Ranking minibinder variants against a CarD-like protein

A tyrosine on a beta strand marks the middle of this binding site, beside a loop bearing a phenylalanine and several glutamates. The target is a CarD-like/TRCF RNAP-interacting domain-containing protein from Eubacteriales, and the binder is a 79-residue minibinder. Every structure and outcome here reflects how a prediction model sees the interface, with nothing measured in a lab.

Target sequence: MYQAGEFIVYGTNSVCRVESIGKPPFETEEDKLYYTLVPVTGTETIYIPTDSPVFTRPVISREKAEELINSIPDIEEDHFVCHSVRMANEHYQAALQSHDCEELVQLIKTVYAKSRRHGRRVSQVDQRYRKRAEELLNSELSVALGIPLKEVPAYINQRIGKLEKKTAKKTAE

Starting binder: QPPRTAAEFLLDRLRRLTADIPEATIRVRRADGIRFIRAEVGATVFRLDVDERRAAAGDPTPEEEGLRALAAFRRRLRQ

In the starting design, the binder's first strand pairs with the target strand carrying Thr45 and Tyr47, while its first helix lies against target Phe26. Each trial makes one edit to the best design so far and is compared with it.

1. Q: What does E23R, a charge reversal in the loop before the binder's first strand, do? A: The modelled interface deteriorates sharply. Binder Glu23 rests against target Pro53, whereas the arginine variant cannot be placed on the target with confidence. That contact alone does not explain so large a loss. Glu23 stays.

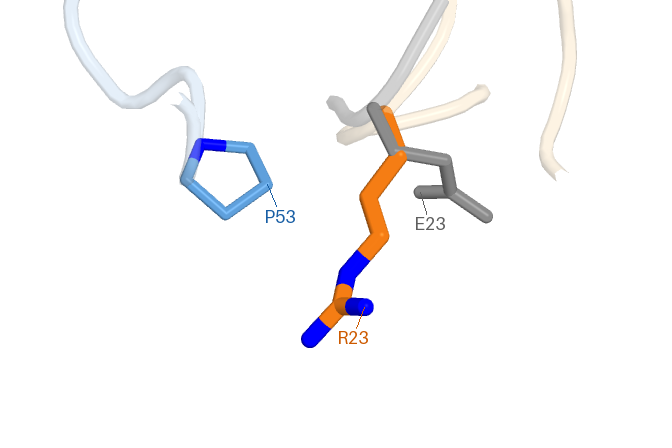
E23R is overlaid on the earlier pose near target Pro53, with the old side chain gray, the new one orange and the target blue. Only one of the repeated predictions is pictured each time, with dashes for its possible hydrogen bonds; the text follows the consensus of the predictions, so the two can differ.

2. Q: How does R27H, in the binder's first strand, fare? A: The variant is predicted to bind far more weakly and is dropped. Binder Arg27 forms a salt bridge with target Glu44 and lies against Ile46; with histidine, no reliable binding arrangement emerges. Being shorter and mostly uncharged, histidine probably supplies neither the reach nor the charge for that pairing.

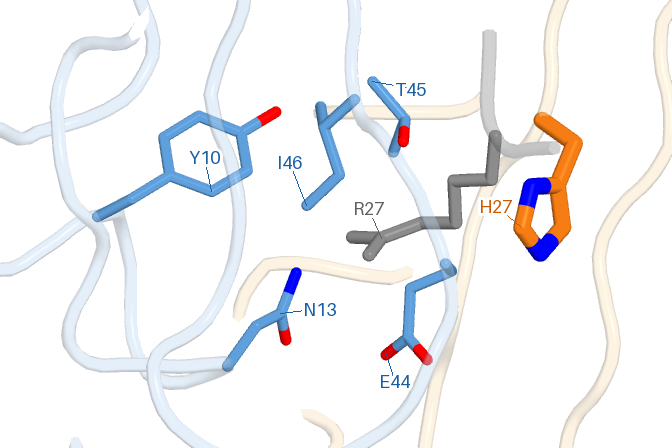
R27H is shown with target Tyr10, Asn13, Glu44, Thr45 and Ile46.

3. Q: What follows from A24I, which enlarges a side chain in the binder's loop? A: The modelled interface improves greatly, and the edit is carried forward. Binder Ala24 only grazes target Tyr47, Ile48 and Pro49, while isoleucine settles against Pro49, plausibly burying nonpolar surface that a methyl group cannot cover. The helix contacts shift too: binder Arg4, Leu11 and Arg15 gain contact with target Thr28, Phe26 and Glu27, respectively, and binder Arg16 leaves Phe26.

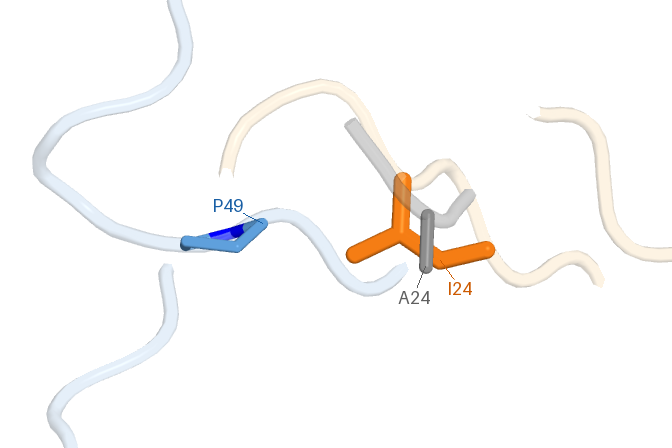
A24I appears beside target Pro49.

4. Q: What happens when I26A shortens a side chain in the binder's first strand? A: Predicted binding becomes much weaker, so isoleucine stays. Binder Ile26 meets target Tyr47 through both packing and a backbone hydrogen bond, and the alanine variant has no dependable placement. Alanine can still make backbone bonds, so lost side-chain packing is the likelier cause.

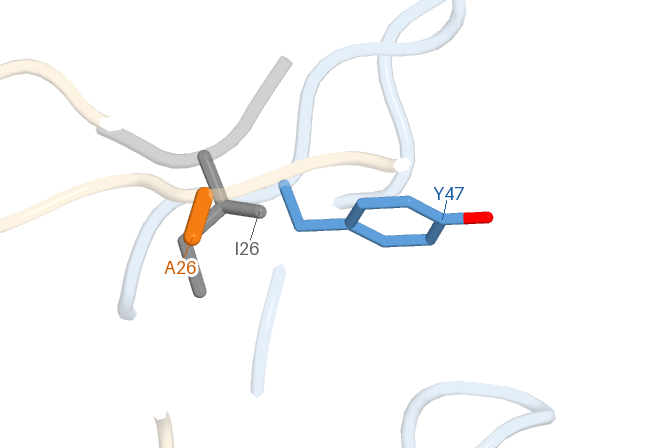
I26A is overlaid on the earlier pose beside target Tyr47.

5. Q: And I26Y, an aromatic ring at the same binder position? A: The modelled interface again deteriorates severely, and the edit is dropped. The defined fit against target Tyr47 gives way to an uncertain docking. With both a smaller and a larger residue faring poorly, this spot seems to suit isoleucine's size and shape.

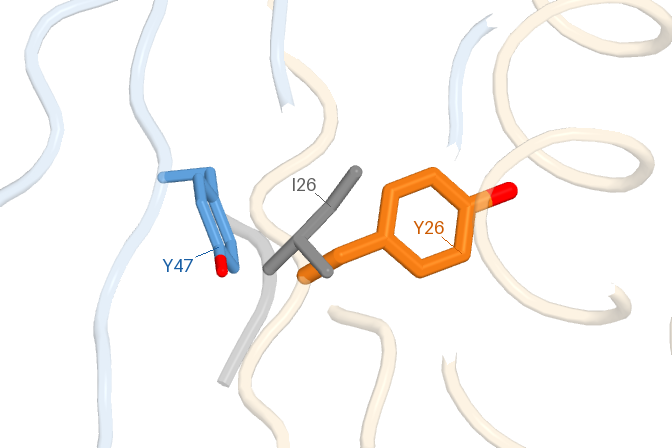
I26Y is superimposed on the earlier pose with target Tyr47.

6. Q: How does the design respond to P22L in the binder's loop? A: It is predicted to bind far more weakly, so proline remains. Binder Pro22 nestles against target Asp51 and Pro53, but with leucine the binder's position is unresolved. Proline's ring restricts the backbone and may hold the loop in a shape that matches the target.

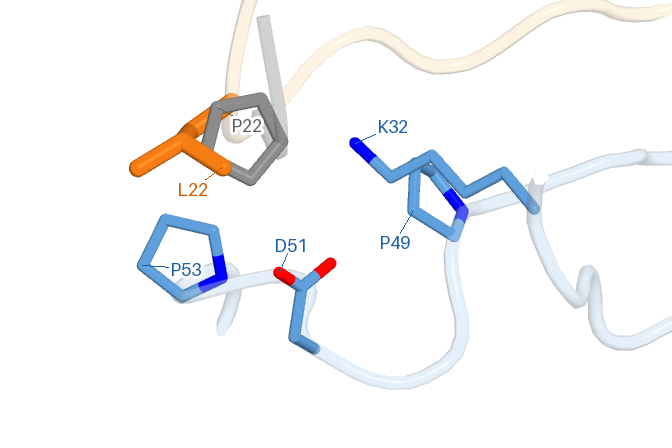
P22L is overlaid on the earlier pose among target Lys32, Pro49, Asp51 and Pro53.

7. Q: What is the effect of R16H in the binder's first helix? A: The modelled interface deteriorates greatly, and arginine is retained. In the best design so far, binder Arg16 hydrogen-bonds to target Thr28 and forms a salt bridge with Glu29. Histidine yields no trustworthy complex, perhaps because this acidic loop calls for a long, positive partner here.

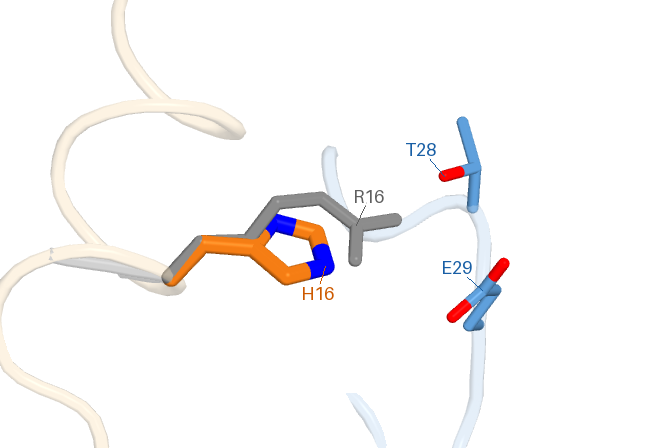
R16H is laid onto the earlier pose near target Thr28 and Glu29.

8. Q: What about R15G, which removes the neighbouring side chain in that helix? A: The variant is predicted to bind more tightly and becomes the best design so far. Binder Arg15 touches target Pro24, Phe26 and Tyr34 and forms a salt bridge with Glu27, whereas glycine merely brushes the loop. However, binder Asp12 and the backbone of Arg16 now hydrogen-bond to the backbone of target Glu27. Removing bulk may let the helix and loop fit together better. That apparently outweighs bringing Asp12 near a like charge and losing the contacts of binder Arg4 and Arg16 with target Thr28.

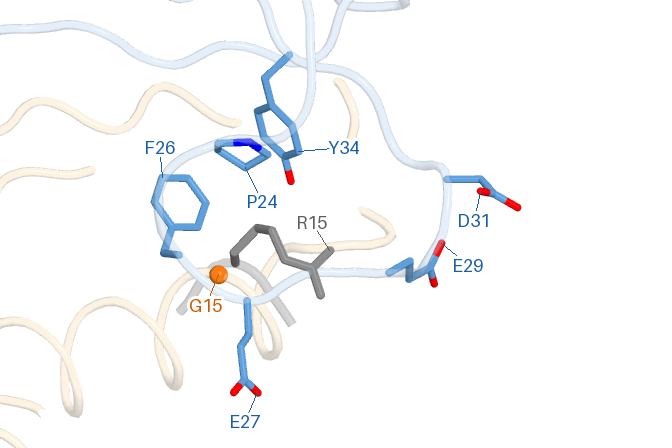
R15G is shown with target Pro24, Phe26, Glu27, Glu29, Asp31 and Tyr34.

9. Q: Where does L11E, which adds a charge to the binder's first helix, rank? A: Predicted binding is about the same, and leucine stays. Binder Leu11 leans on target Phe26, which glutamate hardly reaches, and binder Val28 also loses its packing against target Tyr47. These nonpolar contacts appear to contribute little.

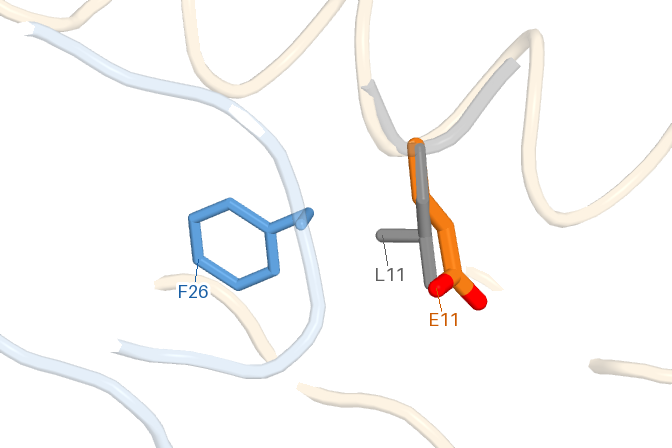
L11E appears next to target Phe26.

10. Q: What comes of A19R, just past the binder's first helix? A: The modelled interface holds about level, so the edit is not adopted. Binder Ala19 sits against target Thr28 and Glu29. Arginine gives up Thr28 but adds a salt bridge to Glu29 and a backbone hydrogen bond to target Lys32. The cost of ordering a flexible side chain and displacing water may cancel the gain.

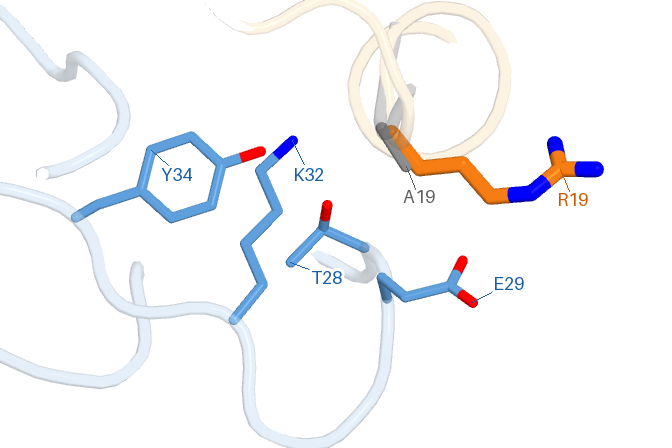
A19R is drawn with target Thr28, Glu29, Lys32 and Tyr34.

11. Q: How does V28T, a polar residue of similar shape in the binder's first strand, compare? A: There is little change in predicted binding, and valine is kept. Threonine preserves the backbone hydrogen bond to target Thr45 but loses valine's contact with target Tyr47. Strand pairing probably matters more here than side-chain packing.

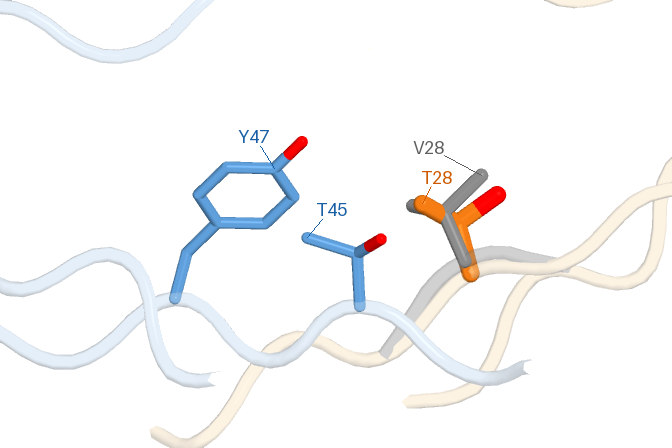
V28T is shown beside target Thr45 and Tyr47.

12. Q: What does trimming a methyl group from that strand with T25S do? A: It leaves the modelled interface about as good as before, and threonine stays. Binder Thr25 hydrogen-bonds to target Tyr10 and rests against it and Ile48. Serine only skims them, and binder Val28 slips off target Tyr47, so these contacts seem dispensable.

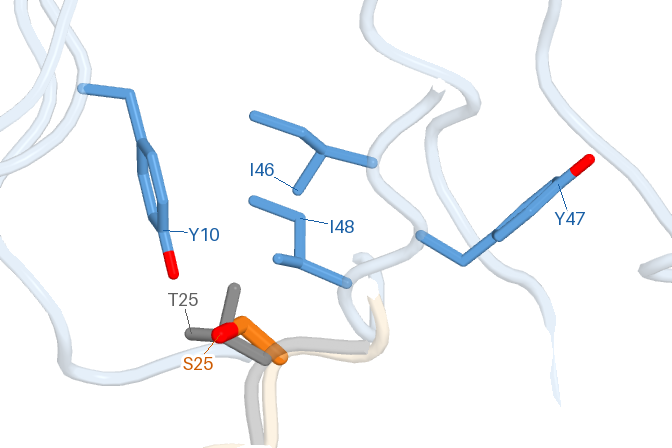
T25S appears among target Tyr10, Ile46, Tyr47 and Ile48.

13. Q: What results from D12H in the binder's first helix? A: The variant is predicted to bind about equally well and is not carried forward. Like binder Asp12, histidine hydrogen-bonds to the backbone of target Glu27. It also removes the like-charge pairing and reaches target Phe26, while binder Val28 loses contact with target Tyr47. These changes may be small or may offset each other.

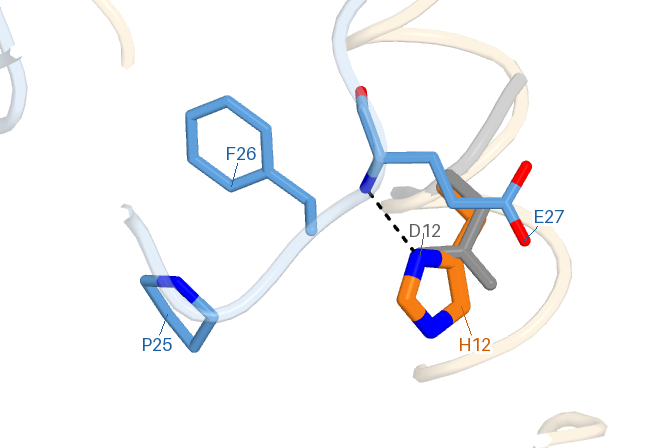
D12H is drawn with target Pro25, Phe26 and Glu27.

14. Q: How does A19H, in the binder's loop, turn out? A: Predicted binding scarcely moves, and alanine remains. Histidine keeps contact with target Glu29, trades Thr28 for Glu30 and gains a backbone hydrogen bond to Lys32. Since alanine, arginine and histidine rank alike, this binder position looks tolerant.

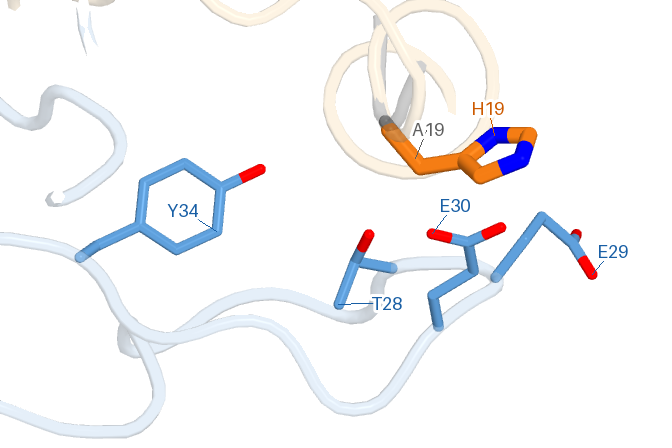
A19H is shown near target Thr28, Glu29, Glu30 and Tyr34.

15. Q: What happens with I21Q, a polar replacement in the same loop? A: The modelled interface deteriorates sharply, and the edit is rejected. Binder Ile21 only grazes target Pro49, and glutamine makes no lasting target contact. Elsewhere, binder Ile24 and Arg29 lose their packing against target Pro49 and Thr43, and binder Asp20 nears the like-charged target Glu29. New hydrogen bonds from binder Gly15 and Thr18 to target Thr28 and Tyr34 do not compensate. Ile21 may support the loop's shape from within.

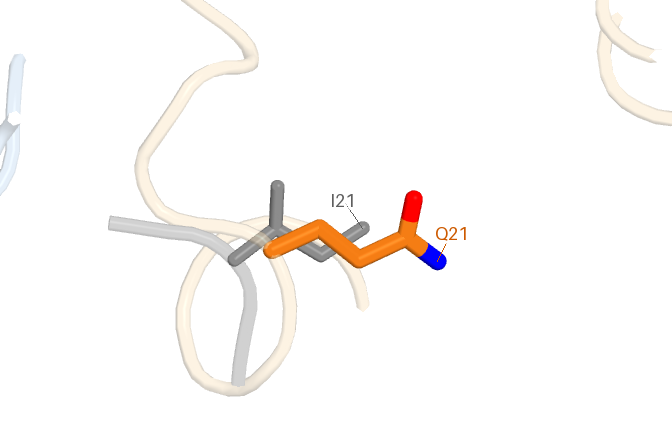
I21Q is shown with no target residue close enough to draw.

16. Q: What does I24F, placing a ring in the binder's loop, bring? A: Much weaker binding is predicted, so isoleucine stays. Binder Ile24 fits against target Pro49, while phenylalanine makes only glancing contact with Pro49 and Tyr47. Alanine also ranks far lower here, which suggests that shape matters more than sheer bulk.

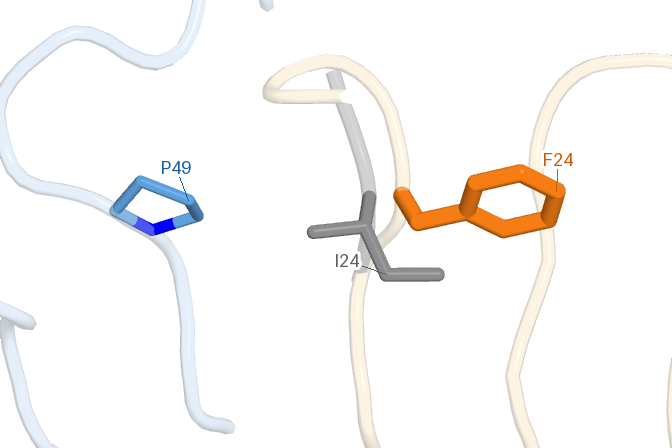
I24F appears beside target Pro49.

17. Q: How does A31D, farther along the binder's first strand, perform? A: The modelled interface is essentially unchanged, and alanine is kept. Neither residue contacts the target consistently, which probably explains why the added charge is tolerated.

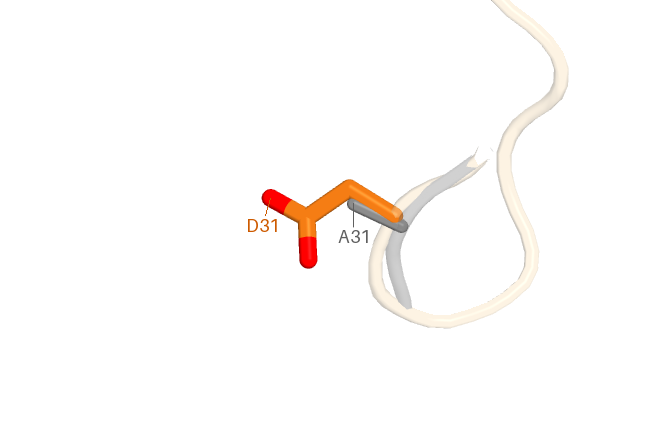
A31D is drawn without target residues, as none lies close enough.

18. Q: What is the result of T5S, near the binder's amino terminus? A: Predicted binding stays about level, and threonine remains. Neither side chain has a steady partner on the target, so the methyl group likely matters little to the interface.

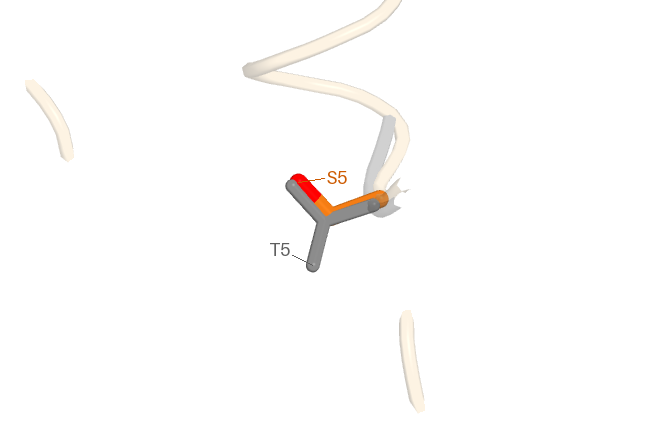
T5S is shown with no target residue in drawing range.

The best design overall is R15G/A24I. It is predicted to bind far more tightly than the start, and its interface is modelled with confidence.

Final binder: QPPRTAAEFLLDRLGRLTADIPEITIRVRRADGIRFIRAEVGATVFRLDVDERRAAAGDPTPEEEGLRALAAFRRRLRQ

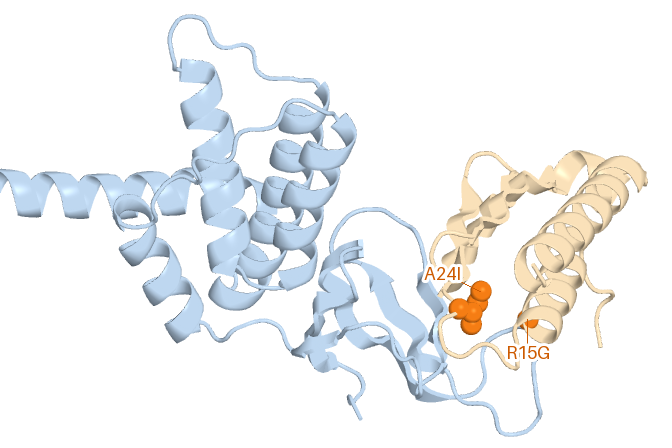
The whole final complex shows the target in pale blue and the binder in pale orange, with orange spheres marking R15G/A24I.

What does this target want from a binder? The predictions favor a strand that pairs with the backbone of target Thr45 and Tyr47. Along it, they favor a medium-sized, branched, nonpolar side chain at binder position 26 against target Tyr47, and a long, positive one at 27 facing target Glu44. In the preceding binder loop, they favor Ile24 against target Pro49, Pro22 and Glu23 beside target Pro53, and Ile21 as a likely internal support. In the binder's helix, glycine is preferred to arginine at 15, while arginine at 16 suits the target's acidic loop.

The edits to avoid, according to the predictions, are alanine or an aromatic ring at binder positions 24 and 26, histidine at 16 or 27, glutamine at 21, leucine at 22 and a charge reversal at 23. Binder positions 5, 11, 12, 19, 25, 28 and 31 accept the replacements tried with little predicted effect, even where contacts are gained or lost.